# Substitutions in a minibinder against a Diphyllobothriidae phosphatase domain

The site posed a mixed chemical problem: its loops presented methionine, proline and other nonpolar side chains right beside acidic and basic ones, so a binder had to accommodate greasy surface and both kinds of charge. The target was a tyrosine-specific protein phosphatase domain-containing protein from Diphyllobothriidae. None of these binders was made or tested, and all structures and binding effects were predicted.

Target sequence: MSYAPPHFSWVTEHVAGFAFPALRENLDYLVNKAHITHLITLCREKPEHIEDFPSLHHHYHPVGGFTEDDLDLVKEIVDIMVDAESKNEKSGVHCQMGMVRTGTILAAYLANKNKVDGITATKQLGKLRRKSLVEGTDAEVVRLYAESLGYS

Starting binder, 72 residues: NDDDDDDDDEDEEFYLEMYRQFGPEVFIAMLRRVKDPEDKAMIEYYFRKALKAVRRVEGREGGDEEEEEEEE

Co-folded model of the target and the binder:
């Protein structure tokens, strides 16, 4: 049986966020139902069953949370998602609950895609995903990222 | 701090949906593997909130008010 990881939602046609895909059925859904080919892991634990899905490109970037010192990492992760999208490939981003760390990357991605400042991007994300919880240093890194693109 | 709010009615539907999607199987699998204590506490917090939301709904729907479950 195949079913979505918890807290799964699309923020665009090419990018989704979700909680930790703990079950093999979750990865099966990502690959065979959602057609995601890039999986971005932001927590220390890696999903156990990744080796069963060789078409899934795994990008491992563990953080405890984002700070202003992580601006280059945020750029790197969003570039993975944007590059995949330019090839019509889909990306999924997760942490444990799909809230703070996932929300931070998704807000940054939306700032890039929609060409808006970090506050606006975070607000857009909140309309798409409940409990995105991008606050404090996580919100600040989104602001700095958007500013680096020329949006403030 | 968001664990202090016992009557999150605006979030009830979120926690009910969380329980439908996670369920005990997923929460237990996550807790078995998680190493970071802050992540563990967060997962436990949301599991508790999801269970609480389910029990609130069950108490309202059934007239099933048997307070008689294990209050030892």
């Amino acid at each position: 049986m195949s079913y979505a990881p918890p807290h799964f939602s699309w923020v665009t046609e090419h990018v989704a966020g979700f909680a930790f895909p703990a079950l093999r059925e979750n990865l099966d859904y990502l690959v065979n139902k959602a057609h995601i080919t890039h999986l971005i892991t932001l927590c220390r634990e890696k999903p156990e069953h990744i080796e069963d899905f060789p078409s899934l490109h795994h990008h491992y970037h563990p953080v405890g949370g984002f700070t202003e010192d992580d601006l280059d990492l945020v750029k790197e992760i969003v570039d993975i998602m944007v590059d995949a999208e330019s090839k019509n490939e889909k990306s999924g981003v997760h942490c444990q609950m799909g809230m703070v760390r996932t929300g931070t990357i998704l807000a940054a991605y939306l700032a890039n895609k929609n060409k808006v400042d970090g506050i606006t991007a975070t607000k857009q994300l909140g309309k798409l995903r409940r409990k995105s919880l991008v606050e404090g240093t996580d919100a600040e890194v989104v602001r700095l990222y958007a500013e680096s693109l020329g949006y403030s | 701090n968001d664990d202090d709010d016992d009557d999150d009615d605006e979030d009830e539907e979120f926690y009910l949906e969380m329980y439908r999607q996670f369920g005990p199987e997923v929460f237990i699998a996550m807790l078995r593997r998680v190493k970071d204590p802050e992540d563990k506490a967060m997962i436990e917090y949301y599991f508790r909130k999801a269970l609480k939301a389910v029990r609130r709904v069950e108490g309202r729907e059934g007239g099933d008010e048997e307070e008689e479950e294990e209050e030892e």

Each variant was made from the parent sequence, meaning the best design up to that point.

## F14->Q/M30->V

Computed binding went down sharply with F14->Q/M30->V. In the parent sequence, F14 on helix 1 lay against target H7, M99, R130 and K131, while M30 on helix 2 met target Q96. The variant could not be placed reliably on the target. Lost packing was a plausible cause, but neither substitution could be singled out.

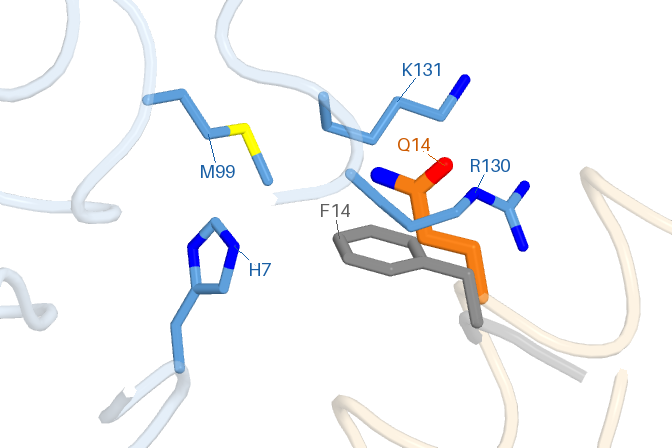
F14->Q is overlaid on the parent's pose near target H7, M99, R130 and K131, with the old side chain gray, the new one orange and target residues blue. Throughout, dashed lines are the polar contacts of just the one model drawn; the description keeps to bonds found in a majority of the models.

## F14->Y/D39->W

F14->Y/D39->W also sent computed binding far down. Binder D39, on helix 3, had made a hydrogen bond to target Q96 and a salt bridge to target R101. Tryptophan replaced that charge with bulk, while tyrosine added a hydroxyl to a packed ring. Either might have interfered, and no dependable binding geometry emerged.

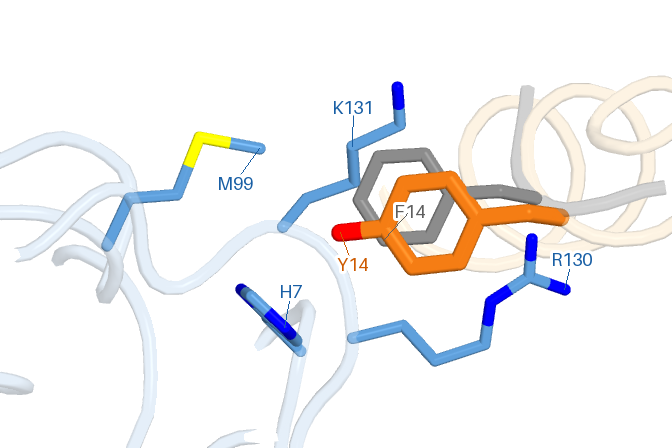
F14->Y is shown with target H7, M99, R130 and K131.

## F22->V/D39->K

With F22->V/D39->K, computed binding fell steeply. Binder F22, on helix 1, had covered target P6, A19 and M97. Valine offered less surface, and lysine put a positive charge where aspartate had paired with target R101. Repulsion may have contributed, although the variant's placement was too uncertain to tell.

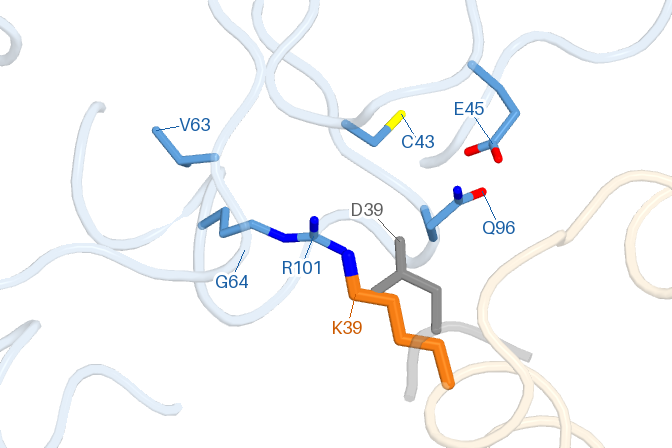
D39->K is overlaid on the parent's pose among target residues including E45, Q96 and R101.

## M42->E

Computed binding went up with M42->E. The methionine on helix 3 had rested against target Q96 and M97. Glutamate kept the M97 contact and added a salt bridge to target R101, which apparently outweighed the loss of a backbone hydrogen bond from binder K35 to target E45. This variant became the parent sequence.

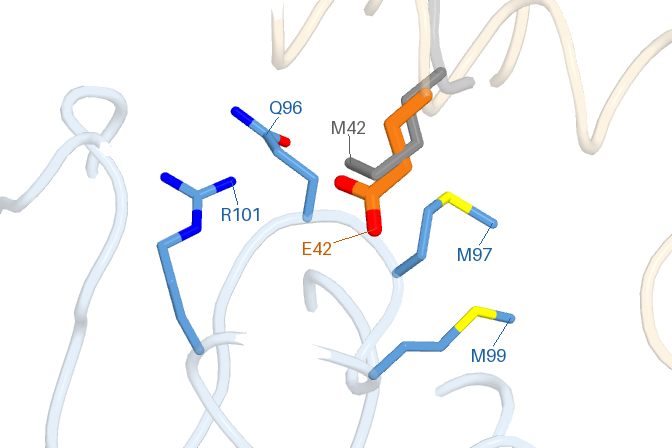
M42->E is shown with target Q96, M97, M99 and R101.

## D6->P/F27->L

D6->P/F27->L lowered computed binding. Binder position 6, in a loop, had no lasting target contact before or after. On helix 2, leucine failed to reach target M97 as F27 had, and binder M18 also left M97, although binder I43 gained contact with it. The two substitutions' effects could not be separated.

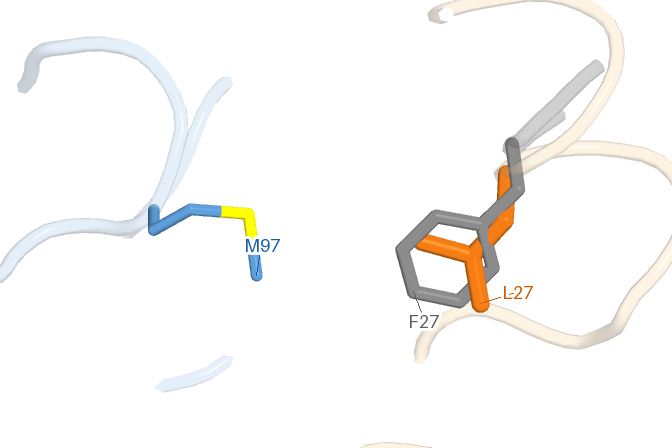
F27->L is shown beside target M97.

## F22->A

F22->A left computed binding about level. Alanine still touched target P6 but gave up A19 and M97, and binder D39 lost its hydrogen bond to target Q96. New packing may have compensated, as binder V26 reached target P6 and binder M30 settled against target F20 and Q96. The substitution was not kept.

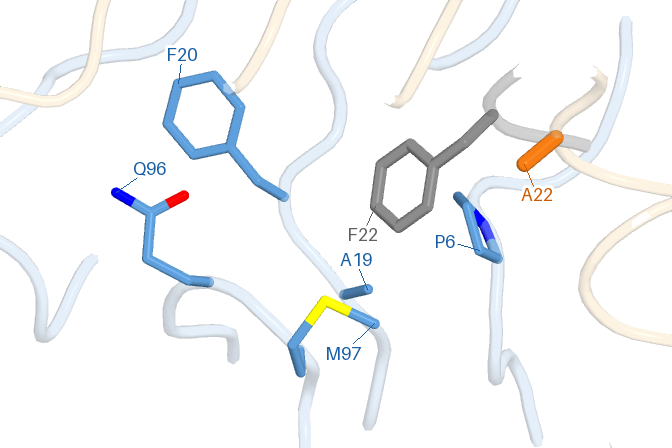
F22->A is shown with target P6, A19, F20, Q96 and M97.

## D7->L

Computed binding dropped with D7->L. Neither side chain at this helix 1 position engaged the target consistently. Binder F14 lost contact with target H7 while binder M30, K35 and I43 gained contacts, so the interface offered no clear explanation.

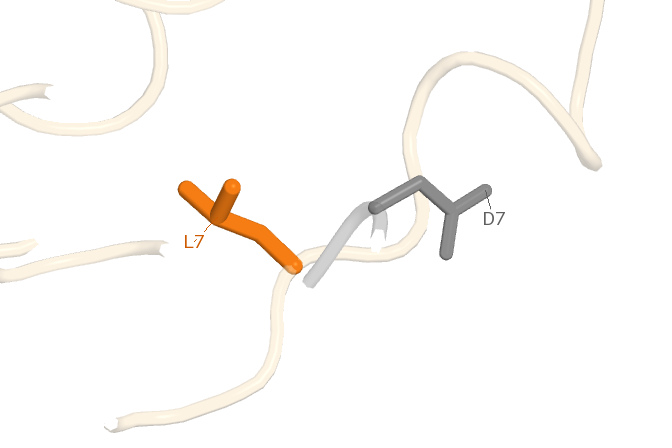
D7->L is shown with the parent overlaid on the new pose and no target residue close enough to draw.

## D6->W

D6->W brought computed binding down as well. The loop residue remained without a stable target partner, and binder K35 regained its backbone hydrogen bond to target E45. These contacts did not account for the decline.

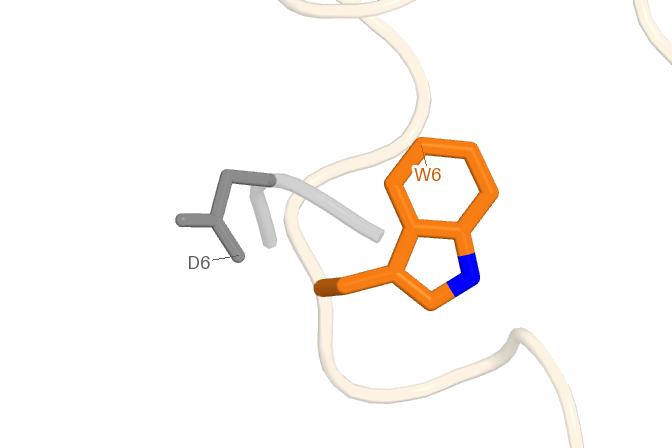
D6->W is shown with the parent overlaid on the new pose and no target residue within drawing range.

## V26->A

After V26->A, computed binding went down. The valine on helix 2 had only grazed target A22 and L23, and alanine held neither. Even that light nonpolar contact may have been useful, since the return of the hydrogen bond between binder K35 and target E45 did not offset the change.

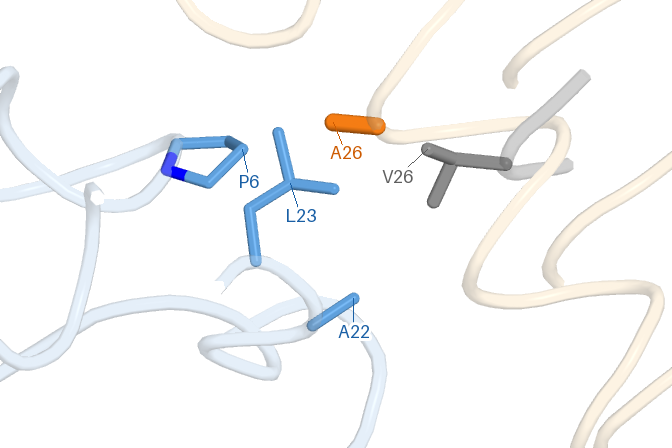
V26->A is shown with target P6, A22 and L23.

## Y15->L/M30->F

A large fall in computed binding followed Y15->L/M30->F. On helix 1, leucine lost tyrosine's faint contact with target K131. Binder F30 pressed against target F20, which methionine had only brushed. Meanwhile, binder F22 came off target A19 and M97, and binder D11 lost its salt bridge to target R130. The rigid new ring may have shifted the interface, but Y15->L could also have been responsible.

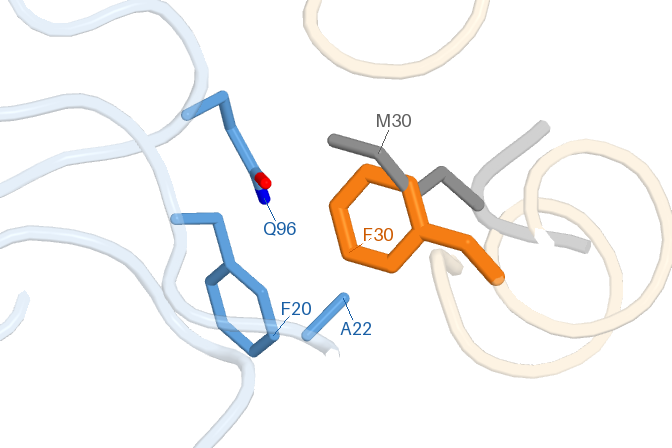
M30->F is shown with target F20, A22 and Q96.

## F14->H

F14->H reduced computed binding. Phenylalanine had contacted target H7, M99 and K131, whereas histidine lay against R130 and K131. Some contacts formed elsewhere, but the salt bridges from binder D11 and R33 to target R130 and E48, respectively, disappeared. The smaller, more polar ring probably suited the surface around target M99 less well.

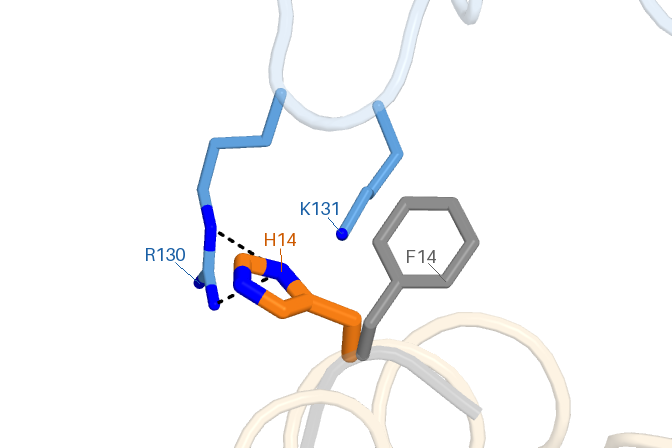
F14->H is shown near target R130 and K131, with the parent overlaid on the new pose.

## V34->A/V57->Y

V34->A/V57->Y raised computed binding. In the loop after helix 2, valine had leaned on target E45, while alanine only skimmed E45 and Q96. Binder K35 now lay against target R44, and binder M30 against target F20 and Q96. Binder position 57, on helix 3, made no persistent target contact in either form. A smaller loop residue may have let its neighbors settle closer, though neither substitution was tried alone. Both were carried into the parent sequence alongside E42.

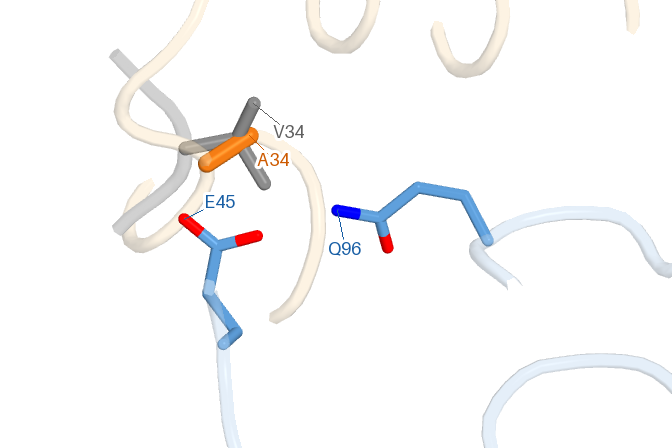
V34->A is shown with target E45 and Q96.

## F27->L

Computed binding was essentially unchanged by F27->L alone. Leucine again lost the contact with target M97, and binder D36 stopped packing against target R44. Other binder residues around M97 may have covered it adequately. The earlier decline with D6->P/F27->L could therefore have reflected the proline or the different parent sequence. F27 was retained.

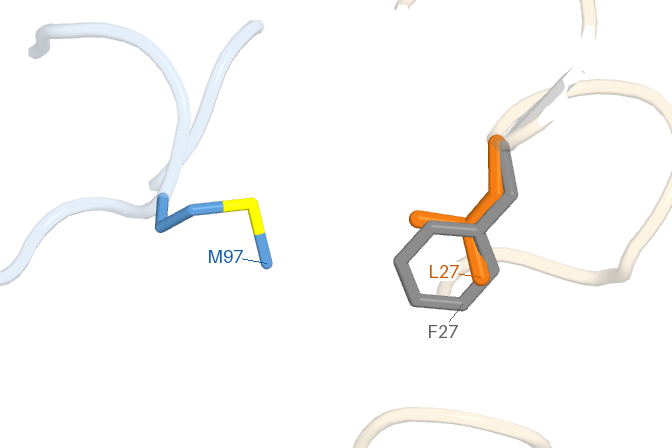
F27->L is shown next to target M97.

## F22->A with A34 and Y57 present

On this parent sequence, F22->A drove computed binding far down. Alanine again kept only target P6, but this time binder F27 also lost target M97, binder Q21 lost its hydrogen bond to the target H7 backbone, and binder D36 no longer packed against target R44. A new contact between binder R33 and target F20 was apparently poor compensation. Tolerance for alanine seemed to depend on how the surrounding residues rearranged.

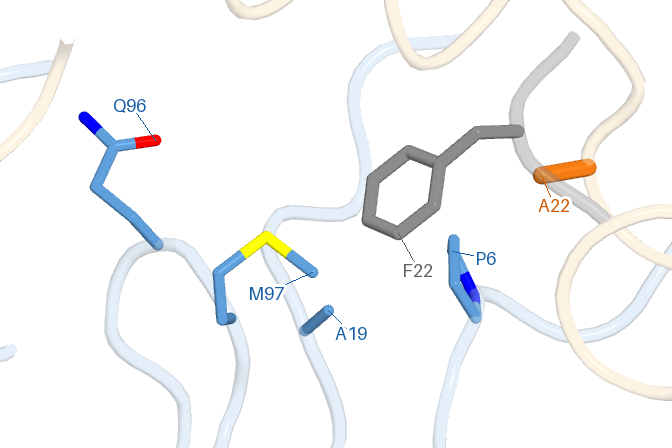
F22->A is shown with target P6, A19, Q96 and M97.

## E42->P

Computed binding plunged with E42->P. Proline lost the salt bridge to target R101 and scarcely reached target M97, which binder F27 also left. Lacking a backbone amide hydrogen, proline may have distorted helix 3 too.

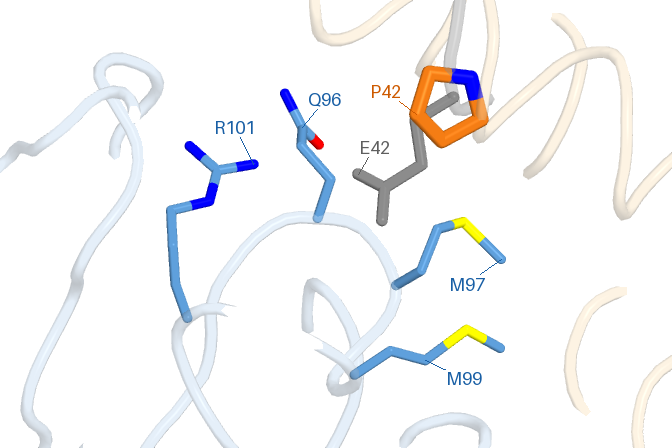
E42->P is shown with target Q96, M97, M99 and R101.

## D6->P/F22->A

D6->P/F22->A took computed binding down by a wide margin. Binder position 6 still had no regular target partner, and alanine lost target A19 and M97. Binder Q21, F27 and D36 also lost packing, despite gains by V26 and R33. The result resembled F22->A alone on this parent sequence, so the proline was not needed to explain it.

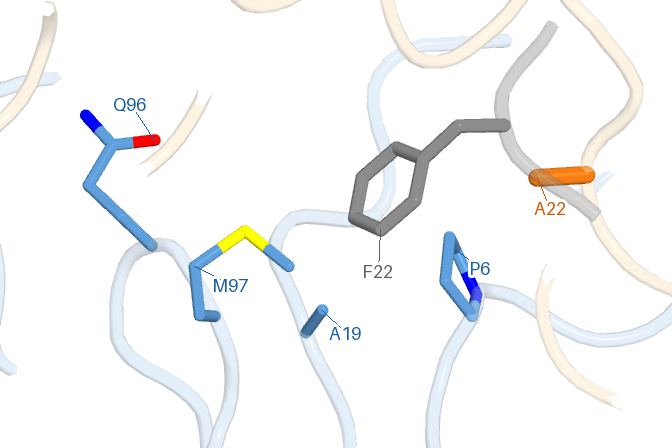
F22->A is shown beside target P6, A19, Q96 and M97.

## F22->A/Y45->F

With F22->A/Y45->F, computed binding again went down heavily. Neither ring at binder position 45, on helix 3, held a target contact. Target M97 lost its packing with binder positions 18, 22 and 27, and binder M30 left target Q96. Removal of the F22 ring was the likelier cause, and the parent sequence stayed as it was.

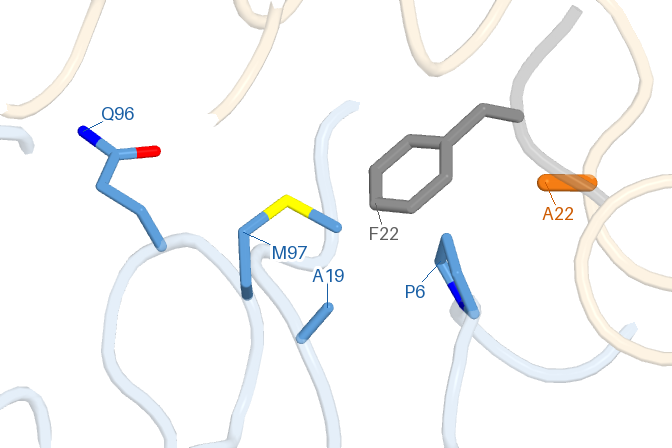
F22->A is shown among target P6, A19, Q96 and M97.

## M42->E/V34->A/V57->Y and what the predictions favored

The best design carried M42->E/V34->A/V57->Y. Its computed binding was far above that of the starting binder, and its interface was predicted with confidence.

Final sequence: NDDDDDDDDEDEEFYLEMYRQFGPEVFIAMLRRAKDPEDKAEIEYYFRKALKAVRRYEGREGGDEEEEEEEE

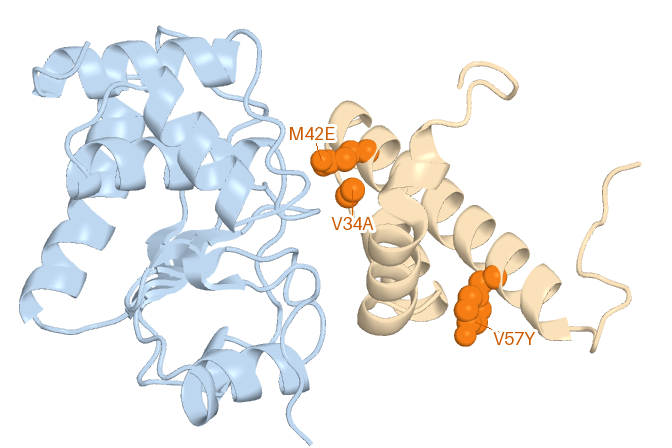
The whole final complex is shown with the target pale blue, the binder pale orange and side chains that differ from the start as orange spheres.

The predictions favored a nonpolar cover over target M97 and M99, supplied by binder F14, M18, F22, F27 and Y46. Phenylalanine was the best choice tried at binder positions 14 and 22, although the need for F22 depended on the parent sequence. Position 27 tolerated leucine in the final background. Valine did better than alanine at binder position 26, near target L23, and binder M30 covered target F20 and Q96.

Around that center, the predictions favored complementary charges: binder D39 and E42 against target R101, binder D11 against target R130 and K131, binder D36 against target R44, and binder R33 against target E48. Glutamate at 42 was the only gain traced to a single substitution, while A34 and Y57 were favored as a pair.

The predictions argued against proline at binder position 42, histidine at 14, and shrinking 22 or 26. Replacing D39 and putting phenylalanine at 30 were disfavored too, though both were seen only in double substitutions. Swapping binder D6 or D7 for a large nonpolar residue also lowered computed binding, so positions without a lasting target contact were not necessarily free to change.